Reshaping a nanobody against a flavin mononucleotide-binding protein

The target is a flavin mononucleotide-binding protein: MITNLKDNECIHLLANNYVGQLSYIYIERPFIVPMTYFFDKKNSIVGYSEEGHKTKAMRNYRKVSLQVSEKADSNTCNSVLVHGIYEELAGSVAKKYLHDFTEGIKAIILKKEHRDLHCISDFSNKRTQKKIPIVFRITVDEMTGKKITNESL

The starting binder is a nanobody, numbered sequentially like the target: QVQLQESGGGLVQAGDSLRLSCTTSGSTDGVSLTGWFRQAPGEEREFGASINRSGTTYYADSVKGRFTISRDNAKNTVYLQMNSLKAEDTAVYYCAALVDLPGGPLSVKIYWGQGTQVTVSS

Computed backbone of the complex, before any changes:
């Protein structure tokens, strides 16, 4: 059975996760990649990235989507879809947002992953920190959610 | 390396209060987040509360309003004040520290204490 999530359930799901599927458009083709993110519980989704294909694509066409799902229990899956606008940040704003990103995600990691962290899902880090990354924000335009309950078995 | 020592566990009656302490030693400069978990017999380990370097606190819904996490930086100690204890709070309580590593903003490692038993009798 599929039902809609309430707005506060969407906010809760987005705020308690840190990995989603980012969709962006490049020359009329959709791309979908995993993304490590932090949601501020209002309207901003923060990420960071090295310069590359997706940042160039999103700089040129700023309408993006983020999908996040989770298993609520053995019979229930929840999913949120965000439509939003990509914006690169600079200067002191970028530093503040990156700080909030790292502190917020660390708290979620401790809460959810309470085991050895050899395999943390940091899809933003490419193994080196020799360059200052691009810090960006996705401003939420629309947020919708679905609940899927499996009542067989 | 980081070592964690819990203390303050014991046997108490329902309705009582208890304060747990977690003292961190070793290379403590990299500790960015310290928290408390608990594990009842036959259950998975459950997040309780955490506090970051700037003093921001995070709580699980099951303990919000009854438990308070705090820190004394001079003593490298994080406290969990547990009020209005119930039988279902009976568990081994573990301290955990999240330590920053080189290699990126989310490059971290978690260190665990040995645990301290809290038993709440009816």

Every structure here comes from a model, and every effect on binding is predicted by evaluating those modelled interfaces, not measured.

We begin with D100Y, in the binder's CDR3, which is expected to reduce affinity sharply. In the parent sequence, meaning the best design so far, D100 forms a salt bridge with K106 on a target helix. Tyrosine removes the negative charge and puts a bulky ring in its place, and the variant no longer settles into a reliable pose. The lost charge pairing is a likely cause, though crowding could contribute. We keep the aspartate.

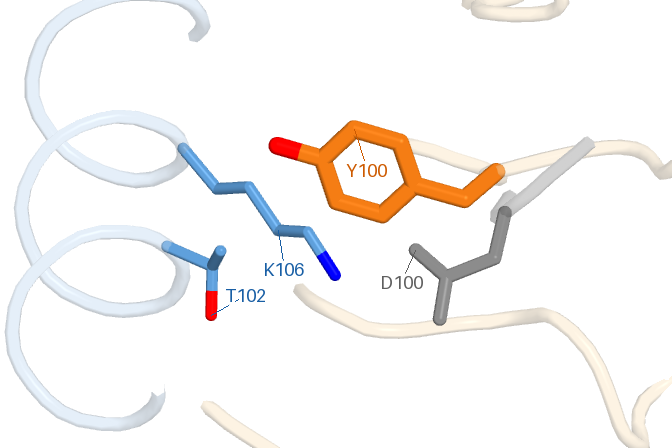
D100Y is laid onto the parent pose near target T102 and K106, with the old side chain gray, the new one orange and target residues blue. Here and below, any dashes link polar atoms that lie close in one sampled model; a bond that most other predictions lack is treated as absent in the text.

Trial two is Y58D, in CDR2, and it is expected to enhance affinity. The tyrosine rests against the target's A107, whose methyl group offers little surface to a ring. The aspartate instead makes a salt bridge with target K111, about a helical turn farther along. The framework adjusts too: binder F37, R45 and W112 pick up contact with target E113, while W112 leaves H114. Pairing with the lysine seems to be worth more than touching the alanine. Y58D enters the parent sequence.

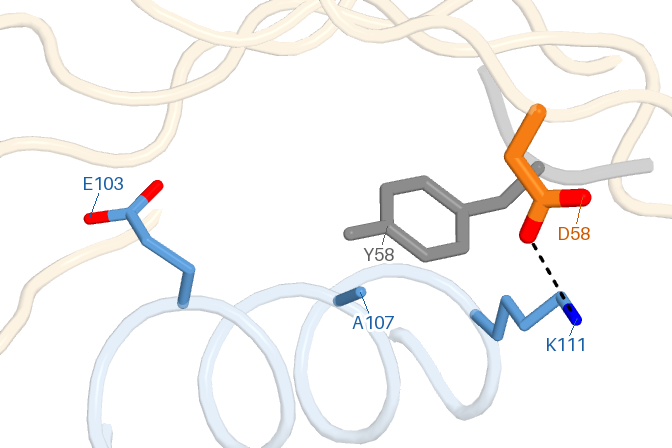
Y58D is shown with target E103, A107 and K111.

With D100E, in trial three, predicted affinity stays about the same. Glutamate is one methylene longer than aspartate, and it still forms the salt bridge with target K106. Binder S32 gains a hydrogen bond to that lysine, while binder R45 loses touch with target E113. Set beside the tyrosine, this suggests that the charge matters more than the exact reach, as we might expect with a partner as flexible as lysine. The parent sequence retains D100.

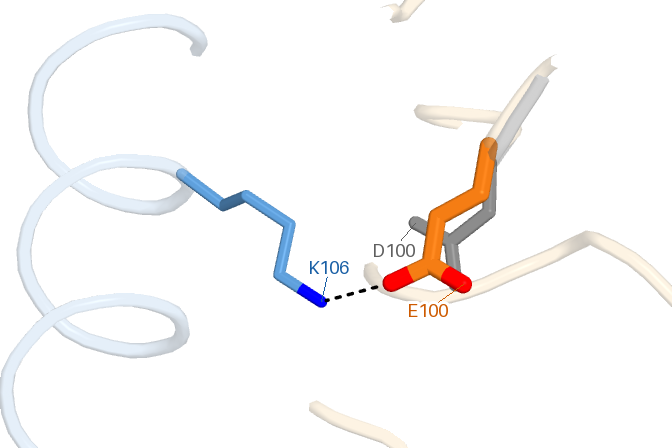
D100E is shown beside target K106.

Trial four combines L33D+I110V, and a large drop in affinity is expected. Binder L33, in CDR1, lies against target A107 and L110. Binder I110, in CDR3, meets that same leucine and makes a backbone hydrogen bond to target D116. We are therefore placing a charge on a nonpolar patch while trimming another side chain that covers it, and no convincing complex emerges. Burying a carboxylate is costly, which makes the aspartate a natural suspect, but we cannot separate the two changes. Neither is kept.

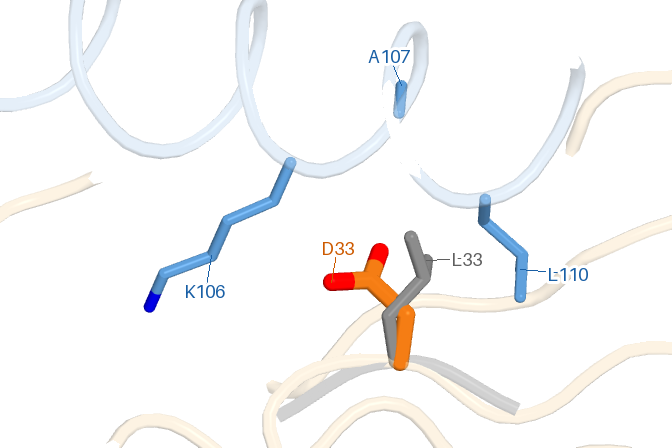
L33D is overlaid on the parent pose with target K106, A107 and L110.

Next comes S50F+P105L+V108K, which is also expected to reduce affinity greatly. In the parent sequence, S50 of CDR2 only grazes target L110. In CDR3, P105 sits against target T102, and V108 lies along target K106 while its backbone bonds to that of target L117. The variant has no dependable pose, so we can only speculate. Phenylalanine may not fit where serine did, the new lysine may be repelled by K106, or losing proline may loosen the loop. We set the combination aside.

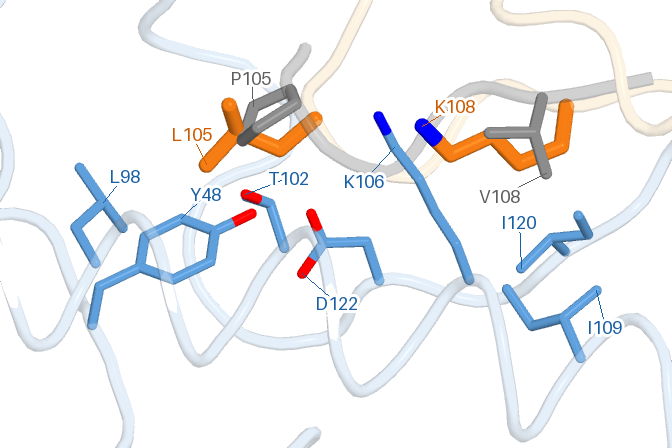
V108K and P105L are shown among target residues including Y48, T102, K106 and I109.

Trial six, L33I+G104T+L106F, leaves expected affinity essentially unchanged. Binder I33 holds on to target A107 and L110 and adds K106. In CDR3, the glycine at 104 has no steady partner, and threonine only brushes target Y48 and N125. Binder L106 nestles among target F101, T102, I105 and I120; phenylalanine keeps F101 and I105 but trades the others for T36, on a strand. The binder shifts its pose as well. This largely nonpolar site apparently can accommodate a ring, but the combination brings no net benefit and is not adopted.

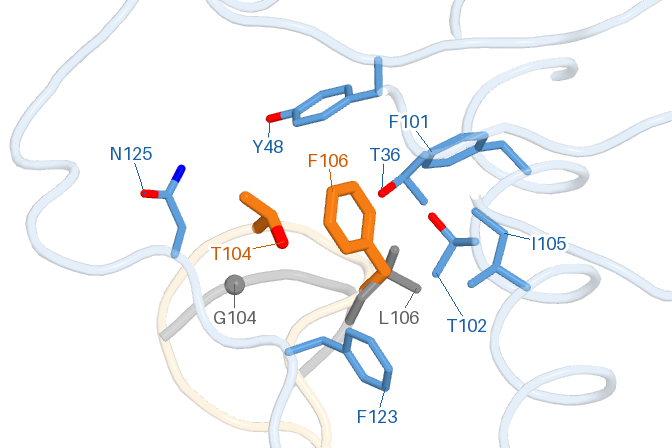
L106F and G104T are shown with target residues including T36, Y48, F101, I105 and N125.

Trial seven tests L33M alone, and little difference in affinity is expected. Methionine covers target A107 and L110, as leucine does, and also reaches K106. The pose moves, with binder R45 gaining a backbone hydrogen bond to target H114 and binder V108 losing its contact with K106. Position 33 thus appears to accept nonpolar side chains of different shapes, and touching one more target residue is no guarantee of progress. Leucine stays in the parent sequence.

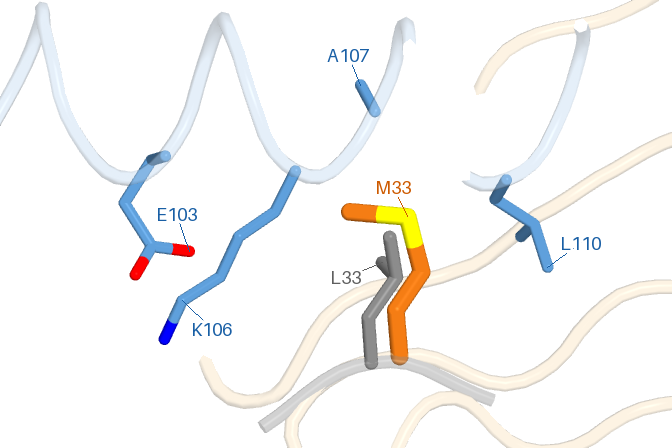
L33M is shown with target E103, K106, A107 and L110.

For L33A+V108N+I110T, our eighth trial, the expectation is much weaker affinity. In the parent sequence, binder L33 and I110 both contact target L110, and V108 rests on target K106. Alanine shortens the first, while threonine and asparagine make the other two polar, and the model cannot place the binder with any certainty. The backbone groups that bond to target D116 and L117 are still present, so the likelier explanation is a loss of nonpolar packing, though we cannot say which position matters most. All three changes are dropped.

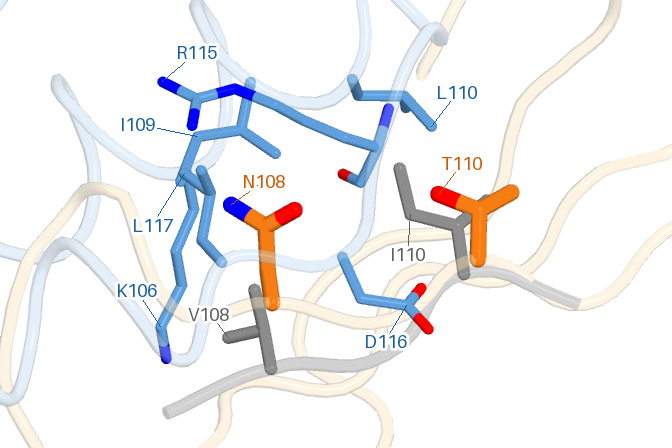
V108N and I110T are laid onto the parent pose near target K106, I109, L110, D116 and L117.

Trial nine makes three CDR3 changes, L98P+G103Y+L106V, and is expected to reduce affinity. Binder L98 contacts target K106 and I109; proline keeps K106 but exchanges I109 for L110. Binder G103 makes a backbone hydrogen bond to target N125, which fades to a glancing touch with tyrosine. At binder position 106, leucine's firm packing gives way to valine's faint contacts with target T36, F101, I105, I109 and C119. Binder S32 gains hydrogen bonds to target E103 and K106 in the shifted pose, but these apparently do not compensate for a more loosely seated CDR3. The parent sequence stands.

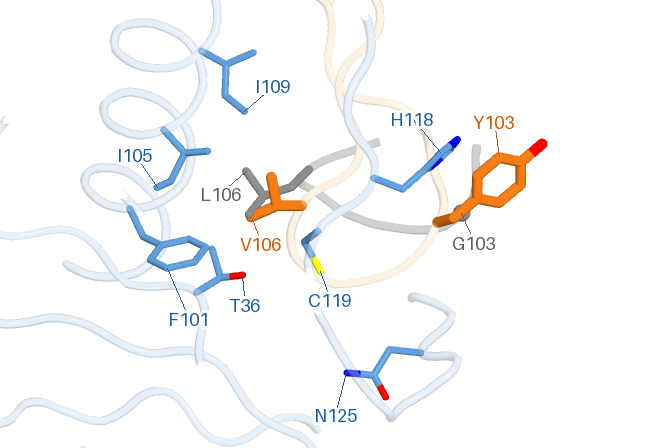
L106V and G103Y are shown with target residues including T36, F101, I105, I109 and N125.

Trial ten is L33V+L106I, and affinity is expected to hold roughly level. Binder V33 keeps target A107 and L110 and adds K106. Binder I106 retains target I105 and I120, releases F101 and T102, and meets D122. Elsewhere, binder R53 forms a salt bridge with target E103 but also comes close to the positive K106, so attraction and repulsion may partly cancel. Both changes preserve nonpolar character, which may be why the pair is tolerated. We do not carry it forward.

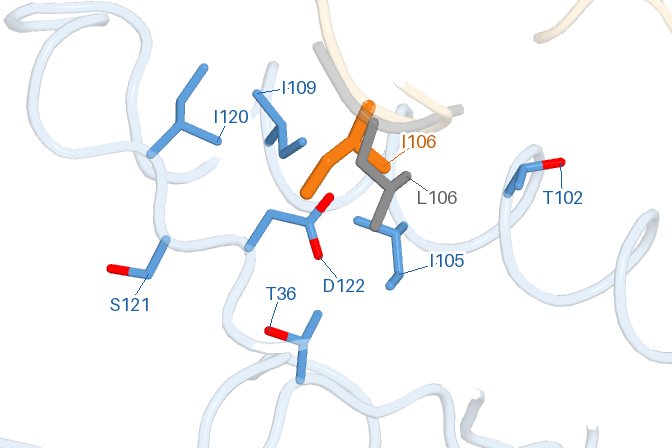
L106I is shown among target residues including T102, I105, I120 and D122.

In trial eleven, D100F is expected to reduce affinity severely. Phenylalanine cannot replace the aspartate's salt bridge to target K106, and no trustworthy binding arrangement is found. We now have two aromatic residues that fare badly here and two acidic ones that perform alike. The simplest reading is that this position needs a negative charge, although we have not tested a small neutral residue to rule out bulk. D100 remains.

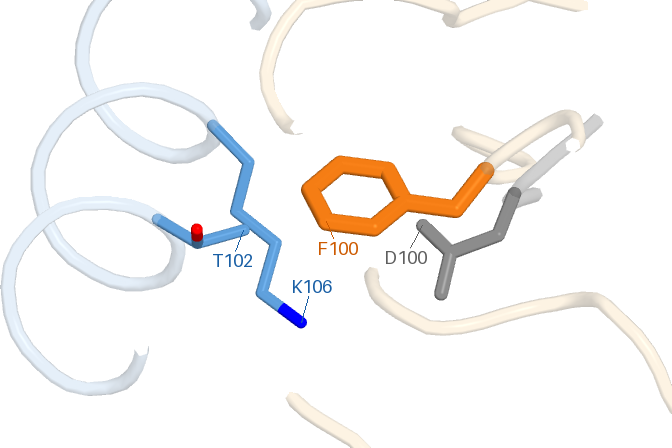
D100F is shown near target T102 and K106.

Trial twelve, V108E, brings a steep fall in expected affinity. Since binder V108 touches target K106, an acid might seem a good match, yet the variant has no well-defined pose. Valine probably uses the hydrocarbon stem of the lysine, and its branched shape may favor the extended backbone that pairs with target L117. Glutamate suits those roles poorly, and K106 already has a partner in binder D100. This reading also fits the earlier combinations with lysine and asparagine here. We keep the valine.

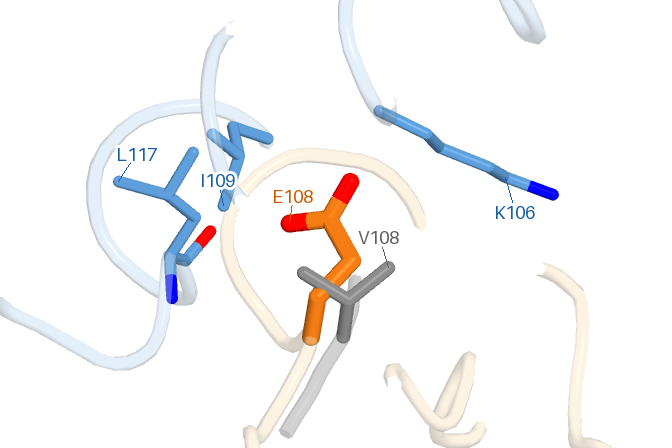
V108E is overlaid on the parent pose with target K106, I109 and L117.

Trial thirteen pairs S54G+P105L, which is expected to enhance affinity. At position 54, in CDR2, neither serine nor glycine makes a lasting target contact. At 105, proline touches target T102, whereas leucine reaches the aromatic rings of target Y48 and F101. Binder W112 also returns to target H114 as the framework's contacts with E113 disappear. Leucine against aromatic surface is a plausible source of the gain, but glycine may help by relaxing CDR2. We also learn that leucine at 105 is not inherently harmful, despite trial five. Both changes join the parent sequence.

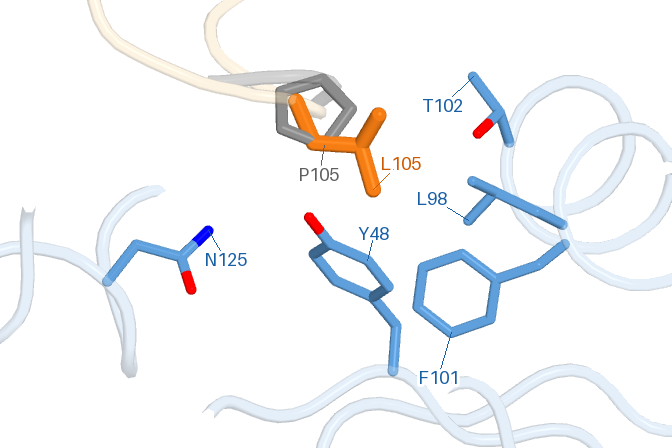
P105L is shown with target Y48, L98, F101, T102 and N125.

With D58N+I110G, in trial fourteen, affinity is expected to decline substantially. Asparagine is close to aspartate in size but uncharged, and the salt bridge to target K111 is replaced by a marginal contact with A107. Glycine strips away the binder side chain that lies on target L110, leaving only a light touch on L117. The pose shifts. Losing a charge pair and a nonpolar contact together could readily explain the result, though their shares are unknown. Both changes are discarded.

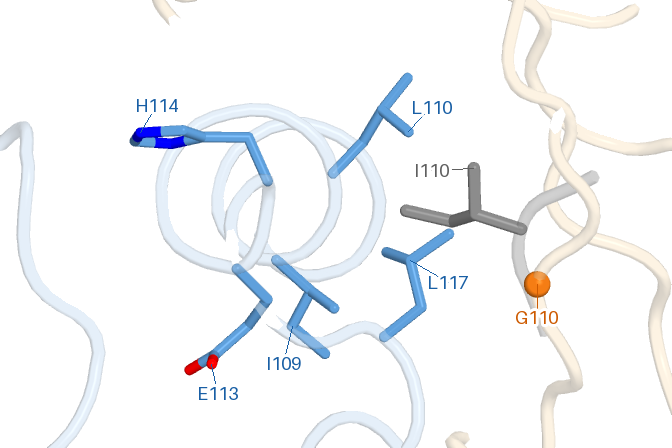
I110G is shown with target I109, L110, E113, H114 and L117.

Trial fifteen, D29S+L33V+N52T, is expected to enhance affinity. Position 29, in CDR1, has no stable target contact before or after. Binder L33 touches only target L110 in the current parent, while valine contacts K106, A107 and L110. In CDR2, threonine preserves the asparagine's hydrogen bond to target E103 and also packs against it. The backbone of binder G54 now bonds to E103 too, and in the framework E44 forms a salt bridge and R45 a backbone hydrogen bond with target R115. CDR3 gives up some contact with target F101 and T102. A closer fit around E103 and R115 may explain the gain, but no single change can claim it, and L33V was part of a neutral pair earlier. All three enter the parent sequence.

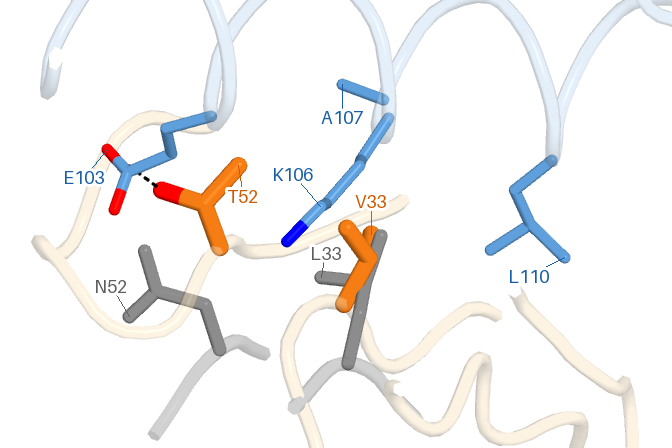
L33V and N52T are shown with target E103, K106, A107 and L110.

Trial sixteen changes CDR3 with L106M+K109F, and the expected loss of affinity is large. In the parent sequence, binder L106 sits against target I105 and D122, while binder K109 hardly reaches target L117. The variant cannot be positioned reliably. Position 106 has tolerated other large nonpolar residues in combinations, so phenylalanine may be disturbing the loop between binder V108 and I110, but the contacts do not settle the matter. We adopt neither change.

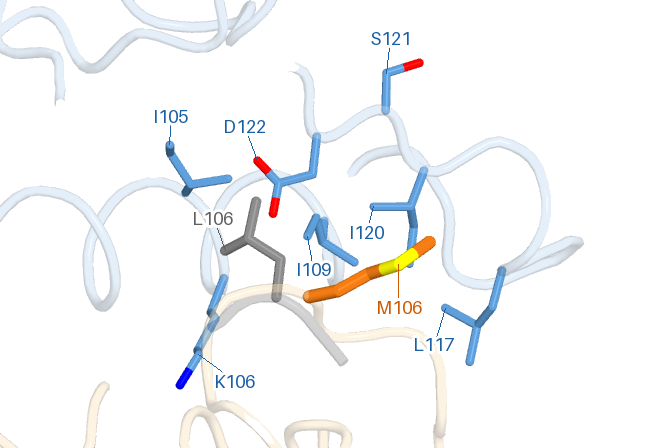
L106M is laid onto the parent pose among target residues including I105, I109, I120 and D122.

The best design overall is the one from trial fifteen, carrying D29S+L33V+N52T+S54G+Y58D+P105L. Its predicted affinity is far better than that of the starting nanobody, though confidence in the modelled interface is only moderate.

Here is its sequence: QVQLQESGGGLVQAGDSLRLSCTTSGSTSGVSVTGWFRQAPGEEREFGASITRGGTTDYADSVKGRFTISRDNAKNTVYLQMNSLKAEDTAVYYCAALVDLPGGLLSVKIYWGQGTQVTVSS

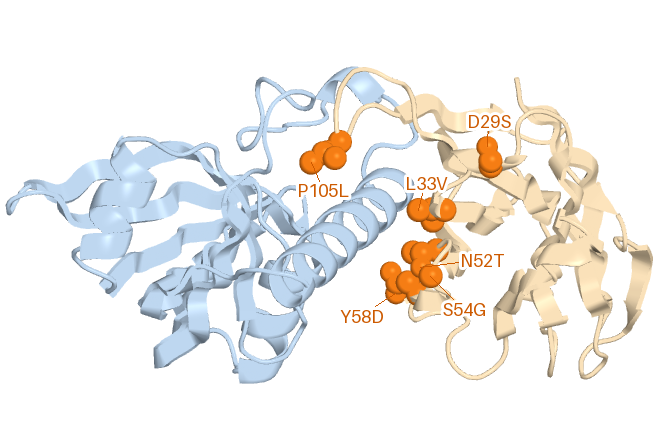
The whole final complex is shown with the target pale blue, the binder pale orange and the side chains that differ from the start as orange spheres.

So what does this target want? The predictions favor a binder that covers the helix running from target T102 to K111 with nonpolar side chains and answers its two lysines with acids. That means aspartate or glutamate at binder position 100 for target K106, and aspartate at 58 for target K111. The nonpolar cover comes from valine or a similar aliphatic residue at 33, together with binder F37, L98 and I110 around target L110, and V108 along K106. Beside these, the predictions favor leucine at binder 105 against target Y48 and T102, and a sizeable nonpolar residue such as leucine at 106 against target I105. At the margins, binder T52 and G54 hydrogen-bond to target E103, and E44 and R45 engage target R115.

The clearest things to avoid, each tested alone, are tyrosine or phenylalanine at binder position 100 and glutamate at 108. With less certainty, because the changes came in groups, the predictions also argue against charged or very small residues at 33, lysine or asparagine at 108, shrinking I110, and neutralizing D58. They favor placing an acid where it can meet the charged tip of a target lysine, while keeping the nonpolar packing around it intact.